The starting design is a 71-residue helical minibinder modelled against Cas2, a CRISPR-associated endoribonuclease from Aquificota.

Target sequence: MAMKNWVIVYDISDNKNRLKVARILKTAGFHIQRSTFYITDMGKNQVEKLVDRLRPYLNEKTDRFFVYPVEDMEVAEGYFIKPWDIFVI

Starting binder: SEYEEFMLFLMEKLGLPDPLKVTEKQLADIEVEAGENYVKENGEKAEKKAKQIGKIIRAIILKFVKEKRAQ

Co-folded model of the target and the binder:
């Protein structure tokens, strides 16, 4: 299984949930800018488990949450986890 | 496309809502800011990794900008 890097970008309307999501994401990656995180060296299954931890804090009616895999220094073939395919948001 | 939707949302969050208007200064600022945020979270010992991460984010954005300008 190939480890990949990921970019996560989101809009979370509830302030308490937004802070909780950011706190969890900091354990797995790092903050690039407000509501944008970069994760290094994580497999797809590990990312899916990470997202599962976040689902209680995501409201599919008001929030958006994107996860996209990237290669170091350049974008590889596009593979991404759609919000509606893996976690309905 | 899903890639385009992701990239437009990412760029909006980075303060670059129009890929046709992105400047070299804006790209440089994003690179520096990403690196600075990484050092802020991880300490000065992370400076080399922070520079790599800034370059990665810049490269991702720049690739998309070039694709849009070629259209």
């Amino acid at each position: 299984m190939a480890m990949k890097n990921w970019v996560i970008v989101y809009d979370i309307s509830d302030n308490k949930n937004r802070l909780k999501v950011a706190r969890i994401l900091k354990t797995a990656g790092f903050h690039i800018q407000r509501s944008t995180f970069y994760i290094t060296d994580m497999g797809k299954n590990q990312v899916e488990k990470l997202v599962d931890r976040l689902r209680p804090y995501l409201n599919e009616k008001t929030d958006r949450f994107f996860v996209y895999p990237v290669e170091d220094m350049e974008v590889a073939e596009g593979y991404f986890i759609k919000p509606w395919d893996i976690f309905v948001i | 496309s899903e890639y385009e939707e992701f990239m437009l949302f990412l760029m909006e969050k980075l303060g670059l809502p129009d890929p046709l208007k992105v400047t070299e200064k804006q790209l440089a600022d994003i690179e520096v800011e990403a690196g600075e945020n990484y050092v802020k979270e991880n300490g000065e010992k992370a400076e080399k990794k922070a520079k790599q991460i800034g370059k990665i984010i810049r490269a991702i954005i720049l690739k998309f900008v070039k694709e849009k300008r070629a259209q």

The binder's first helix lies across the target's strands at Val7, Val9, Phe66 and Tyr68. A middle loop passes the target's Gln33, while the fourth helix covers its Phe30, Tyr38 and Met73. All structures and binding outcomes here come from computation, not measurement. Each trial mutates the parent sequence, meaning the best design so far.

## Trial 1: A34P and G35P

Problem: In the binder's loop, Ala34 grazes the target's Ile32 and Gly35 has no stable contact. How does the A34P, G35P variant stack up against the parent sequence?

Solution: Far ahead in predicted binding, and both mutations carry forward. The binder shifts, setting both prolines against the target's Phe30 and Pro35 against its Gly29. Binder Glu33 gains a backbone hydrogen bond with target His31, while Asn37 loses its bond to target Ile32. The prolines may stiffen the loop into a shape that fits this strand, though their contributions cannot be separated.

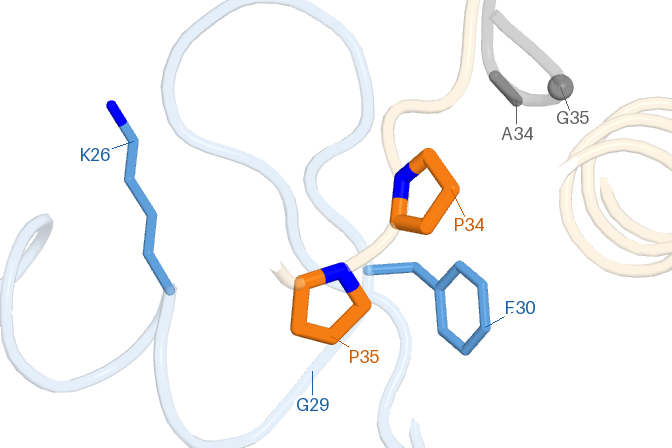
A34P and G35P near target Lys26, Gly29 and Phe30, with the old binder overlaid on the new pose, old side chains gray, new ones orange and target residues blue. In every panel, a dashed line is a polar contact in that particular model; some don't hold up in repeat predictions, and the text doesn't count them.

## Trial 2: F6W and K49W

Problem: Phe6, in the binder's first helix, rests among target Val7, Val9, Phe66, Tyr68 and Met73. Lys49, in its fourth, touches target Phe30. Would F6W with K49W be a gain or a loss?

Solution: A predicted loss. Trp49 still meets Phe30, and Trp6 keeps the old partners except Met73. Tryptophan may be too bulky at one site or both.

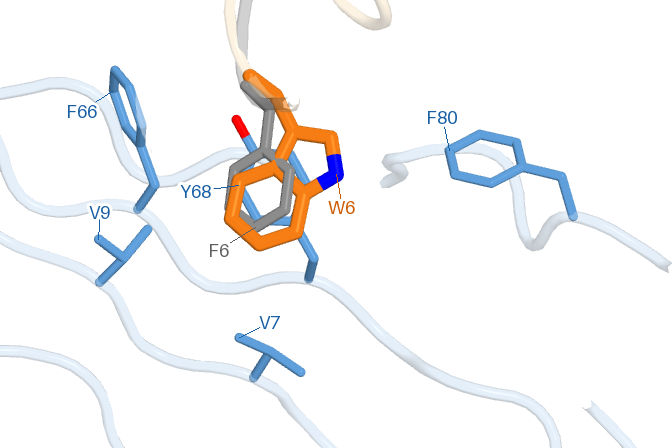
F6W among target Val7, Val9, Phe66 and Tyr68, with the old binder overlaid.

## Trial 3: K13Q

Problem: The binder's first-helix Lys13 touches target Val9 and forms a salt bridge with target Asp11. Would K13Q be worth keeping?

Solution: Yes, predicted binding improves, and it joins the parent sequence. Gln13 lies against target Val9 and Tyr10, and its backbone hydrogen-bonds to target Arg34. The salt bridge disappears, as does one between binder Glu5 and target Arg64. A neutral side chain may seat the helix well enough to outweigh those charge pairs.

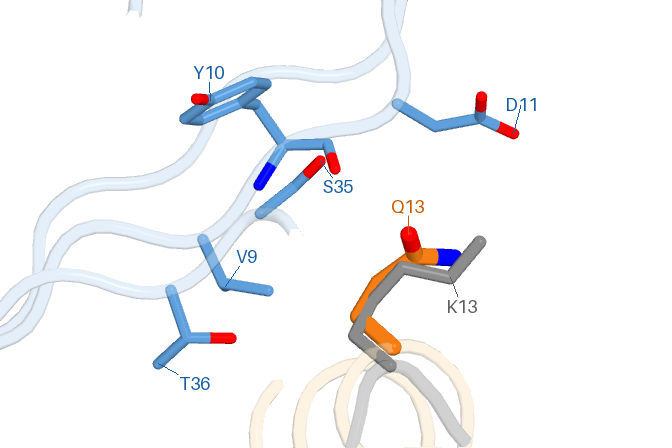
K13Q beside target Val9, Tyr10 and Asp11.

## Trial 4: Y3K and M7L

Problem: Early in the binder's first helix, Tyr3 contacts target Tyr68, Met73 and Ala76, with a backbone hydrogen bond to Tyr68. Binder Met7 also meets Met73. What is the outcome of Y3K with M7L?

Solution: Essentially unchanged predicted binding, so neither is kept. Lys3 retains Tyr68 and Met73 and hydrogen-bonds to the latter's backbone, while Leu7 only brushes Met73. The new bond may offset the lost packing.

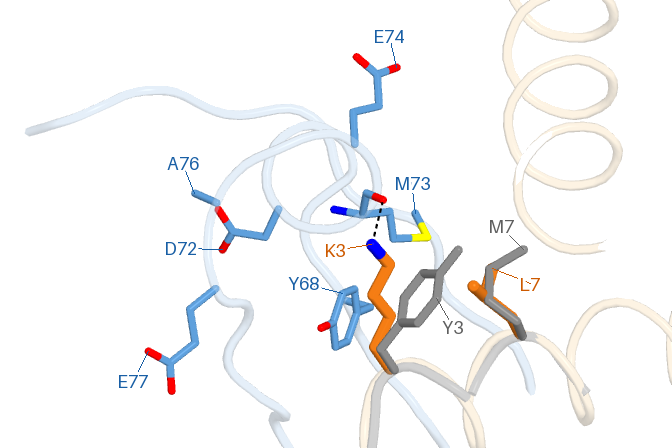
Y3K and M7L near target Tyr68, Met73 and Ala76.

## Trial 5: E2Y and P35N

Problem: Binder Glu2 touches target Tyr79 and Phe80, hydrogen-bonding to the latter's backbone, while Pro35 covers target Gly29 and Phe30. How does E2Y with P35N compare with the parent sequence?

Solution: It is predicted to fall behind. Tyr2 only grazes target Tyr68, and Asn35 bonds to Gly29's backbone but leaves Phe30. Losing nonpolar contact with that ring is a plausible cost.

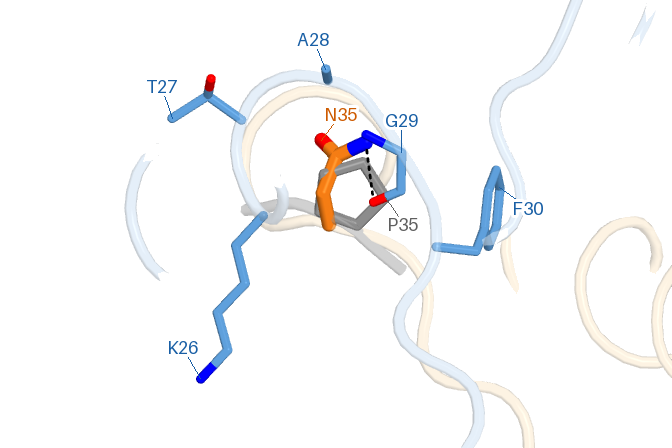
P35N beside target Ala28, Gly29 and Phe30.

## Trial 6: Q13G and I57L

Problem: Binder Gln13 meets target Val9, Tyr10 and Arg34, and the fourth helix's Ile57 sits on target Ile32 and Tyr38. Would Q13G with I57L help or hurt?

Solution: The pair hurts predicted binding. Leu57 keeps both partners, but Gly13 makes only glancing contacts and lacks the bond to Arg34. Glycine removes packing and tends to loosen helices, making it the likelier cause.

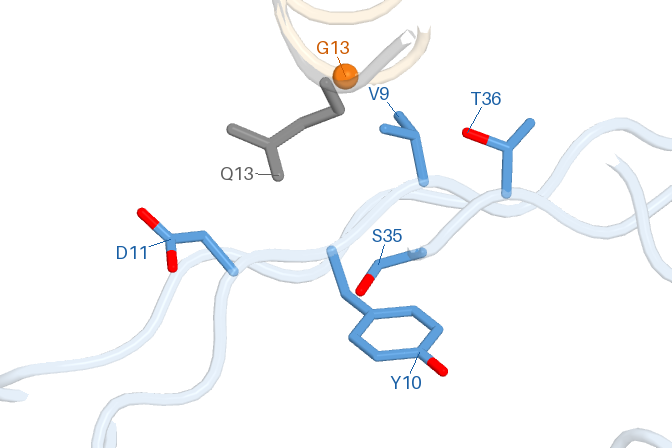
Q13G near target Val9, Tyr10 and Thr36.

## Trial 7: E2V and E67L

Problem: At opposite ends of the binder, Glu2 meets target Tyr79 and Phe80, and Glu67 skims target Ala76. Are E2V and E67L worth adopting?

Solution: Not especially, as predicted binding barely moves. Val2 touches target Tyr68 and Phe80 without the old hydrogen bond, and Leu67 finds no lasting partner. That bond seems dispensable.

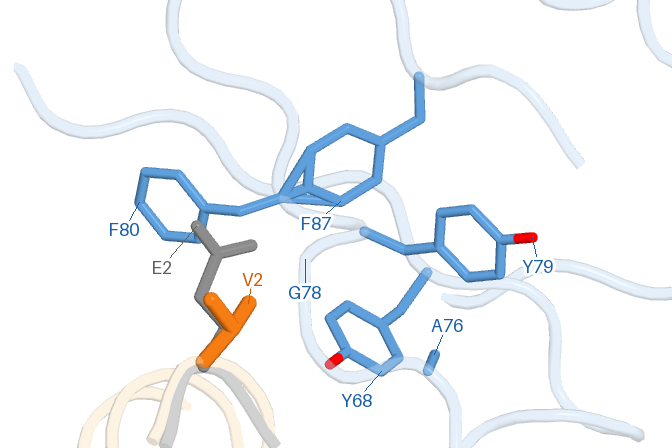
E2V near target Tyr68, Tyr79 and Phe80.

## Trial 8: P34L and P35L

Problem: Both loop prolines rest on target Phe30, with Pro35 also on target Gly29. How would you characterise the effect of P34L with P35L?

Solution: Severely impaired binding in the prediction. The binder shifts, Leu34 moves to target Ile32, and Leu35 has no consistent contact. Leucine is nonpolar too, so the prolines probably supply a compact shape or backbone restraint that it cannot.

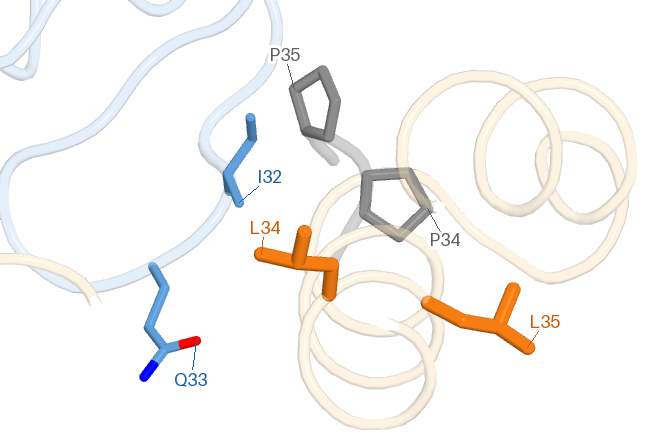
P34L and P35L near target Ile32 and Gln33, with the old binder overlaid.

## Trial 9: I60T

Problem: Ile60, in the binder's fourth helix, leans on target Met73 and Glu74. Where does I60T stand against the parent sequence?

Solution: Roughly level in predicted binding, so Ile60 stays. Thr60 keeps only Met73, and the salt bridge from binder Glu5 to target Arg64 returns. This site appears to tolerate a smaller, more polar residue.

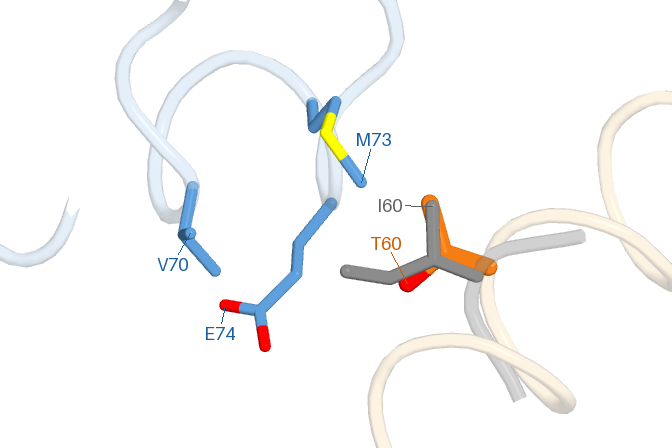
I60T beside target Val70, Met73 and Glu74.

## Trial 10: Y3W and K49L

Problem: Binder Tyr3 lies against target Tyr68, Met73 and Ala76, and Lys49 against target Phe30. Is Y3W with K49L a gain or a loss?

Solution: A loss in modelled binding. Leu49 retains Phe30, but Trp3 keeps only Met73 and gives up the backbone bond to Tyr68. The larger ring may fit poorly, although replacing Lys49 could also contribute.

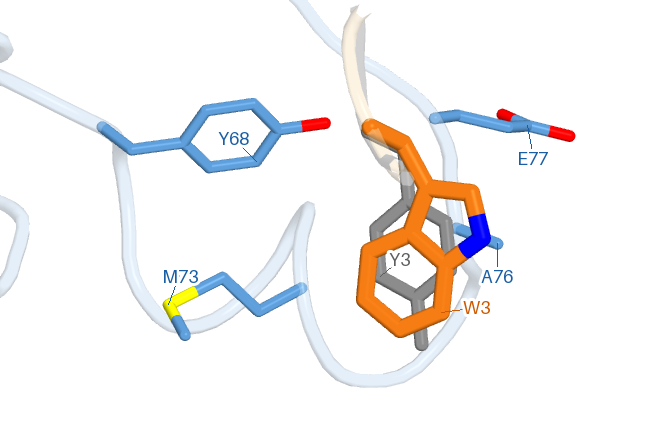
Y3W near target Tyr68, Met73 and Ala76.

## Trial 11: V32F and I57L

Problem: The binder loop's Val32 nestles against target Phe30 and Ile32, while binder Ile57 meets target Ile32 and Tyr38. Would V32F with I57L be worth keeping?

Solution: No, predicted binding declines sharply. Phe32 loses Phe30, whereas Leu57 keeps its partners. A large ring may disrupt the loop's fit, but I57L also appears in trial 6's loss and cannot be assumed harmless.

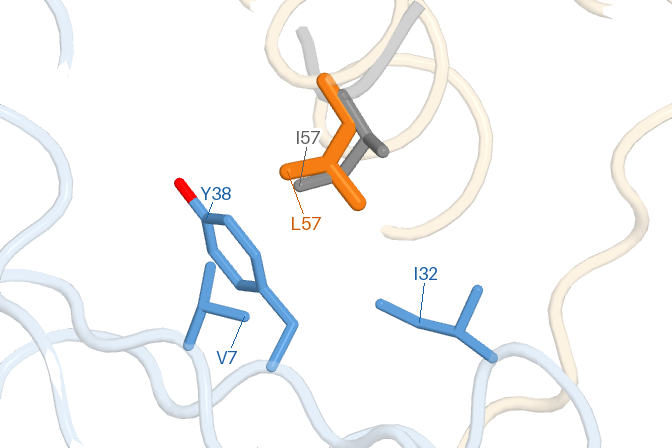
I57L beside target Val7, Ile32 and Tyr38.

## Trial 12: E31V and V32G

Problem: In the same loop, Glu31's backbone hydrogen-bonds to target Gln33, and Val32 touches target Phe30 and Ile32. What do E31V and V32G do to binding?

Solution: They are predicted to impair it. Both new residues merely brush target His31 and Ile32, and the bond to Gln33 is gone. Glycine probably leaves the loop looser and less well packed.

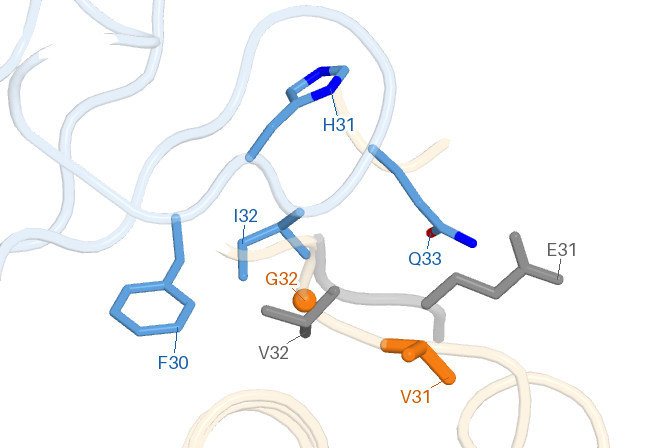
E31V and V32G along target Phe30, His31, Ile32 and Gln33.

## Trial 13: E2F

Problem: Binder Glu2 still reaches target Tyr79 and Phe80. How does E2F stack up against the parent sequence?

Solution: About even in the prediction, and it is not kept. Phe2 settles on target Phe66 and Tyr68 while binder Tyr3, Glu5 and Met7 lose contacts, so the changes may cancel.

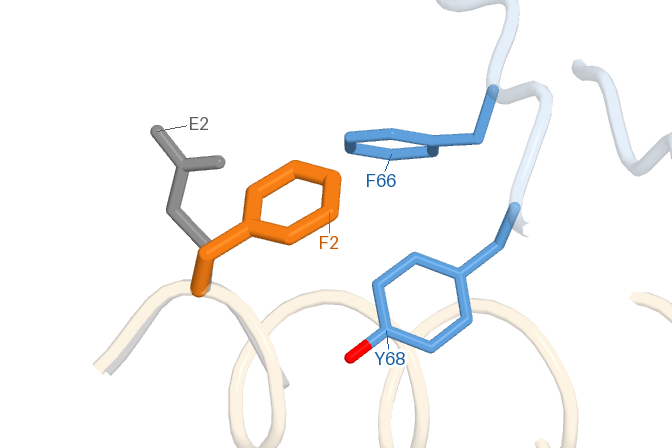
E2F beside target Phe66 and Tyr68, with the old binder overlaid.

## Trial 14: Q13P and E31L

Problem: Binder Gln13 touches target Val9 and Tyr10. Its backbone bonds to target Arg34, as binder Glu31's does to target Gln33. Would Q13P with E31L be a gain or a loss?

Solution: A computed loss. Both bonds vanish, Pro13 contacts only Arg34, and Leu31 skims the target strand. Proline lacks the amide hydrogen a helix relies on, so it may distort this one.

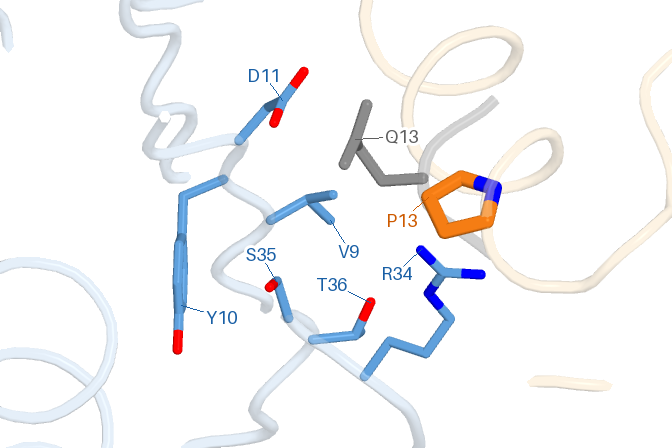
Q13P near target Val9, Tyr10 and Arg34.

## Trial 15: F9H and E33Q

Problem: Phe9, in the binder's first helix, spans target Val9, Tyr10, Asp11, Arg64 and Phe66. Binder Glu33 pairs backbones with target His31. Should F9H and E33Q be adopted?

Solution: No, binding is expected to weaken. Gln33 preserves the backbone bond, but His9 reaches only Val9 and Phe66. The smaller, more polar ring probably covers this patch less well.

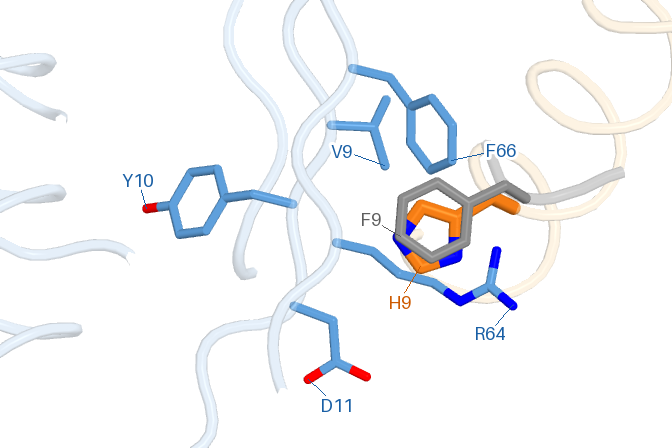
F9H among target Val9, Tyr10, Asp11, Arg64 and Phe66.

## Trial 16: E31K and V39L

Problem: Binder Glu31 bonds to target Gln33, while Val39, in the third helix, has no regular partner. What is the outcome of E31K with V39L?

Solution: Little change in predicted binding, so the parent sequence stands. Lys31 keeps the bond and Leu39 remains off the interface. Reversing the charge is likely tolerated because the bond uses residue 31's backbone.

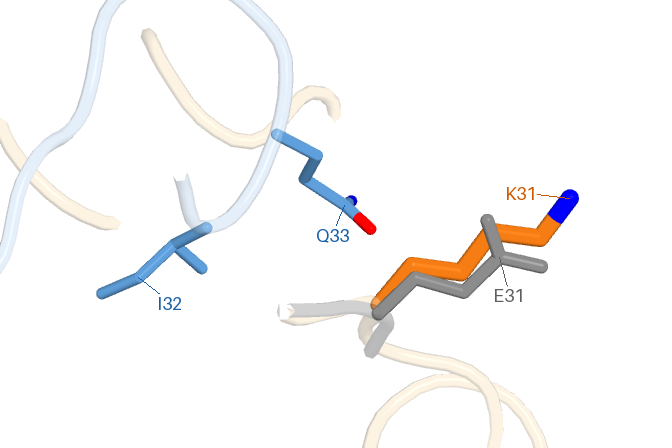
E31K near target Ile32 and Gln33, with the old binder overlaid.

## Trial 17: L14M and P35A

Problem: The binder's first-helix Leu14 touches target Thr36 and bonds through its backbone to target Gln33. Pro35 covers target Gly29 and Phe30. How does L14M with P35A compare with the parent sequence?

Solution: Ahead in predicted binding, and both carry forward. The old contacts persist, Met14 adds packing against target Ile32 and Gln33, and Ala35 adds target Ala28. Flexible methionine may reach farther while alanine lets the loop sit closer, but neither is tested alone. Binder Glu2 leaves target Tyr79 and Phe80, again suggesting those contacts are optional.

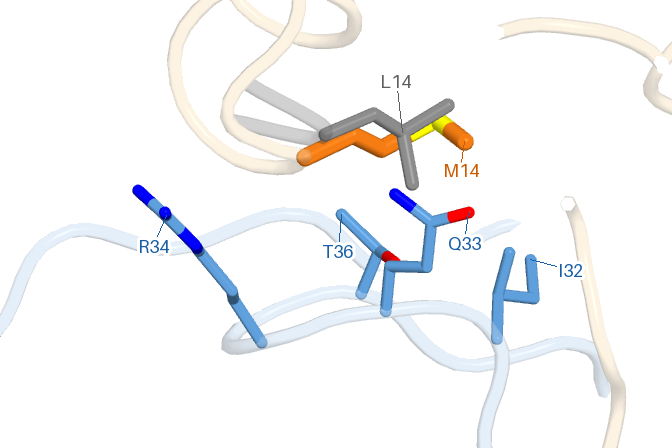
L14M beside target Ile32, Gln33 and Thr36.

## Trial 18: E2Y and E67D

Problem: Binder Glu2 now just grazes target Tyr68, and Glu67 has no stable contact. Would E2Y with E67D help or hurt?

Solution: Neither, by prediction, and they are not kept. Tyr2 reaches target Phe80, apparently to little effect, and Asp67 stays unengaged.

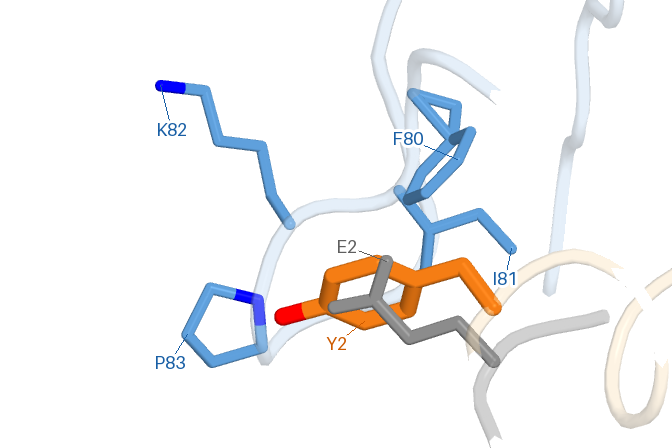
E2Y near target Phe80, Ile81 and Lys82.

## Trial 19: E36Q

Problem: Glu36, in the binder's third helix, forms a salt bridge with target Arg23, plus packing and backbone bonds with target Lys26 and Thr27. Is E36Q worth keeping?

Solution: Not especially, since predicted binding hardly changes. Gln36 loses the salt bridge but keeps the rest, suggesting the charge matters little.

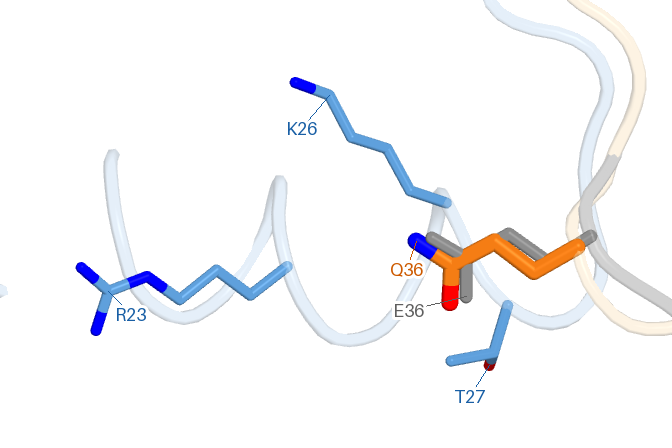
E36Q beside target Arg23, Lys26 and Thr27.

## The resulting design

The best design carries K13Q, L14M, A34P and G35A, the last by way of proline. Its predicted binding is far better than the starting design's, and its interface is modelled with confidence.

Final binder: SEYEEFMLFLMEQMGLPDPLKVTEKQLADIEVEPAENYVKENGEKAEKKAKQIGKIIRAIILKFVKEKRAQ

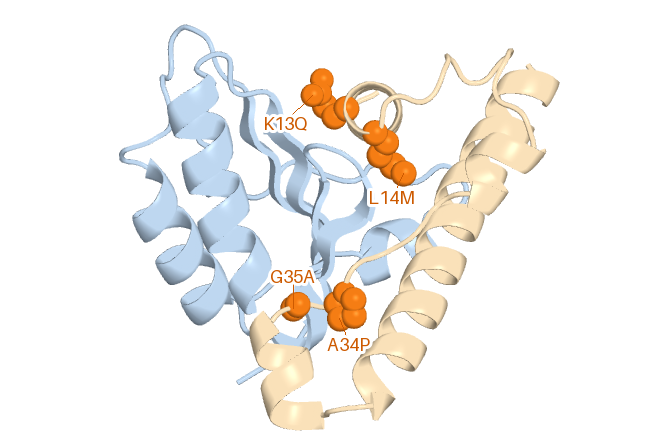
The final complex, with the target pale blue, the binder pale orange and side chains that differ from the start as orange spheres.

## What Cas2 wants from a binder

The predictions favor nonpolar cover over the target's strands. Binder Phe6, Phe9 and Leu10 supply it around target Val9, and binder Ile53 and Ile57 around target Tyr38. At binder position 13, neutral glutamine beats lysine despite sacrificing a salt bridge, and methionine fits well at 14.

They also favor a compact binder loop around the target's Phe30, with valine at 32, proline at 34 and alanine or proline at 35. Backbone hydrogen bonds from binder positions 33, 36 and 37 appear to hold this stretch in place. Position 67 and the charges at 31 and 36 seem to matter little, and positions 2 and 60 tolerate some change.

The warnings come from paired mutations, so they are less certain. The predictions argue against bulky residues at binder positions 32, 34 and 35, asparagine at 35, glycine at 13 or 32, proline at 13, histidine at 9 and tryptophan at 3 or 6. Replacements of Lys49 and Ile57 appear only in designs predicted to bind worse, so both are safest left alone.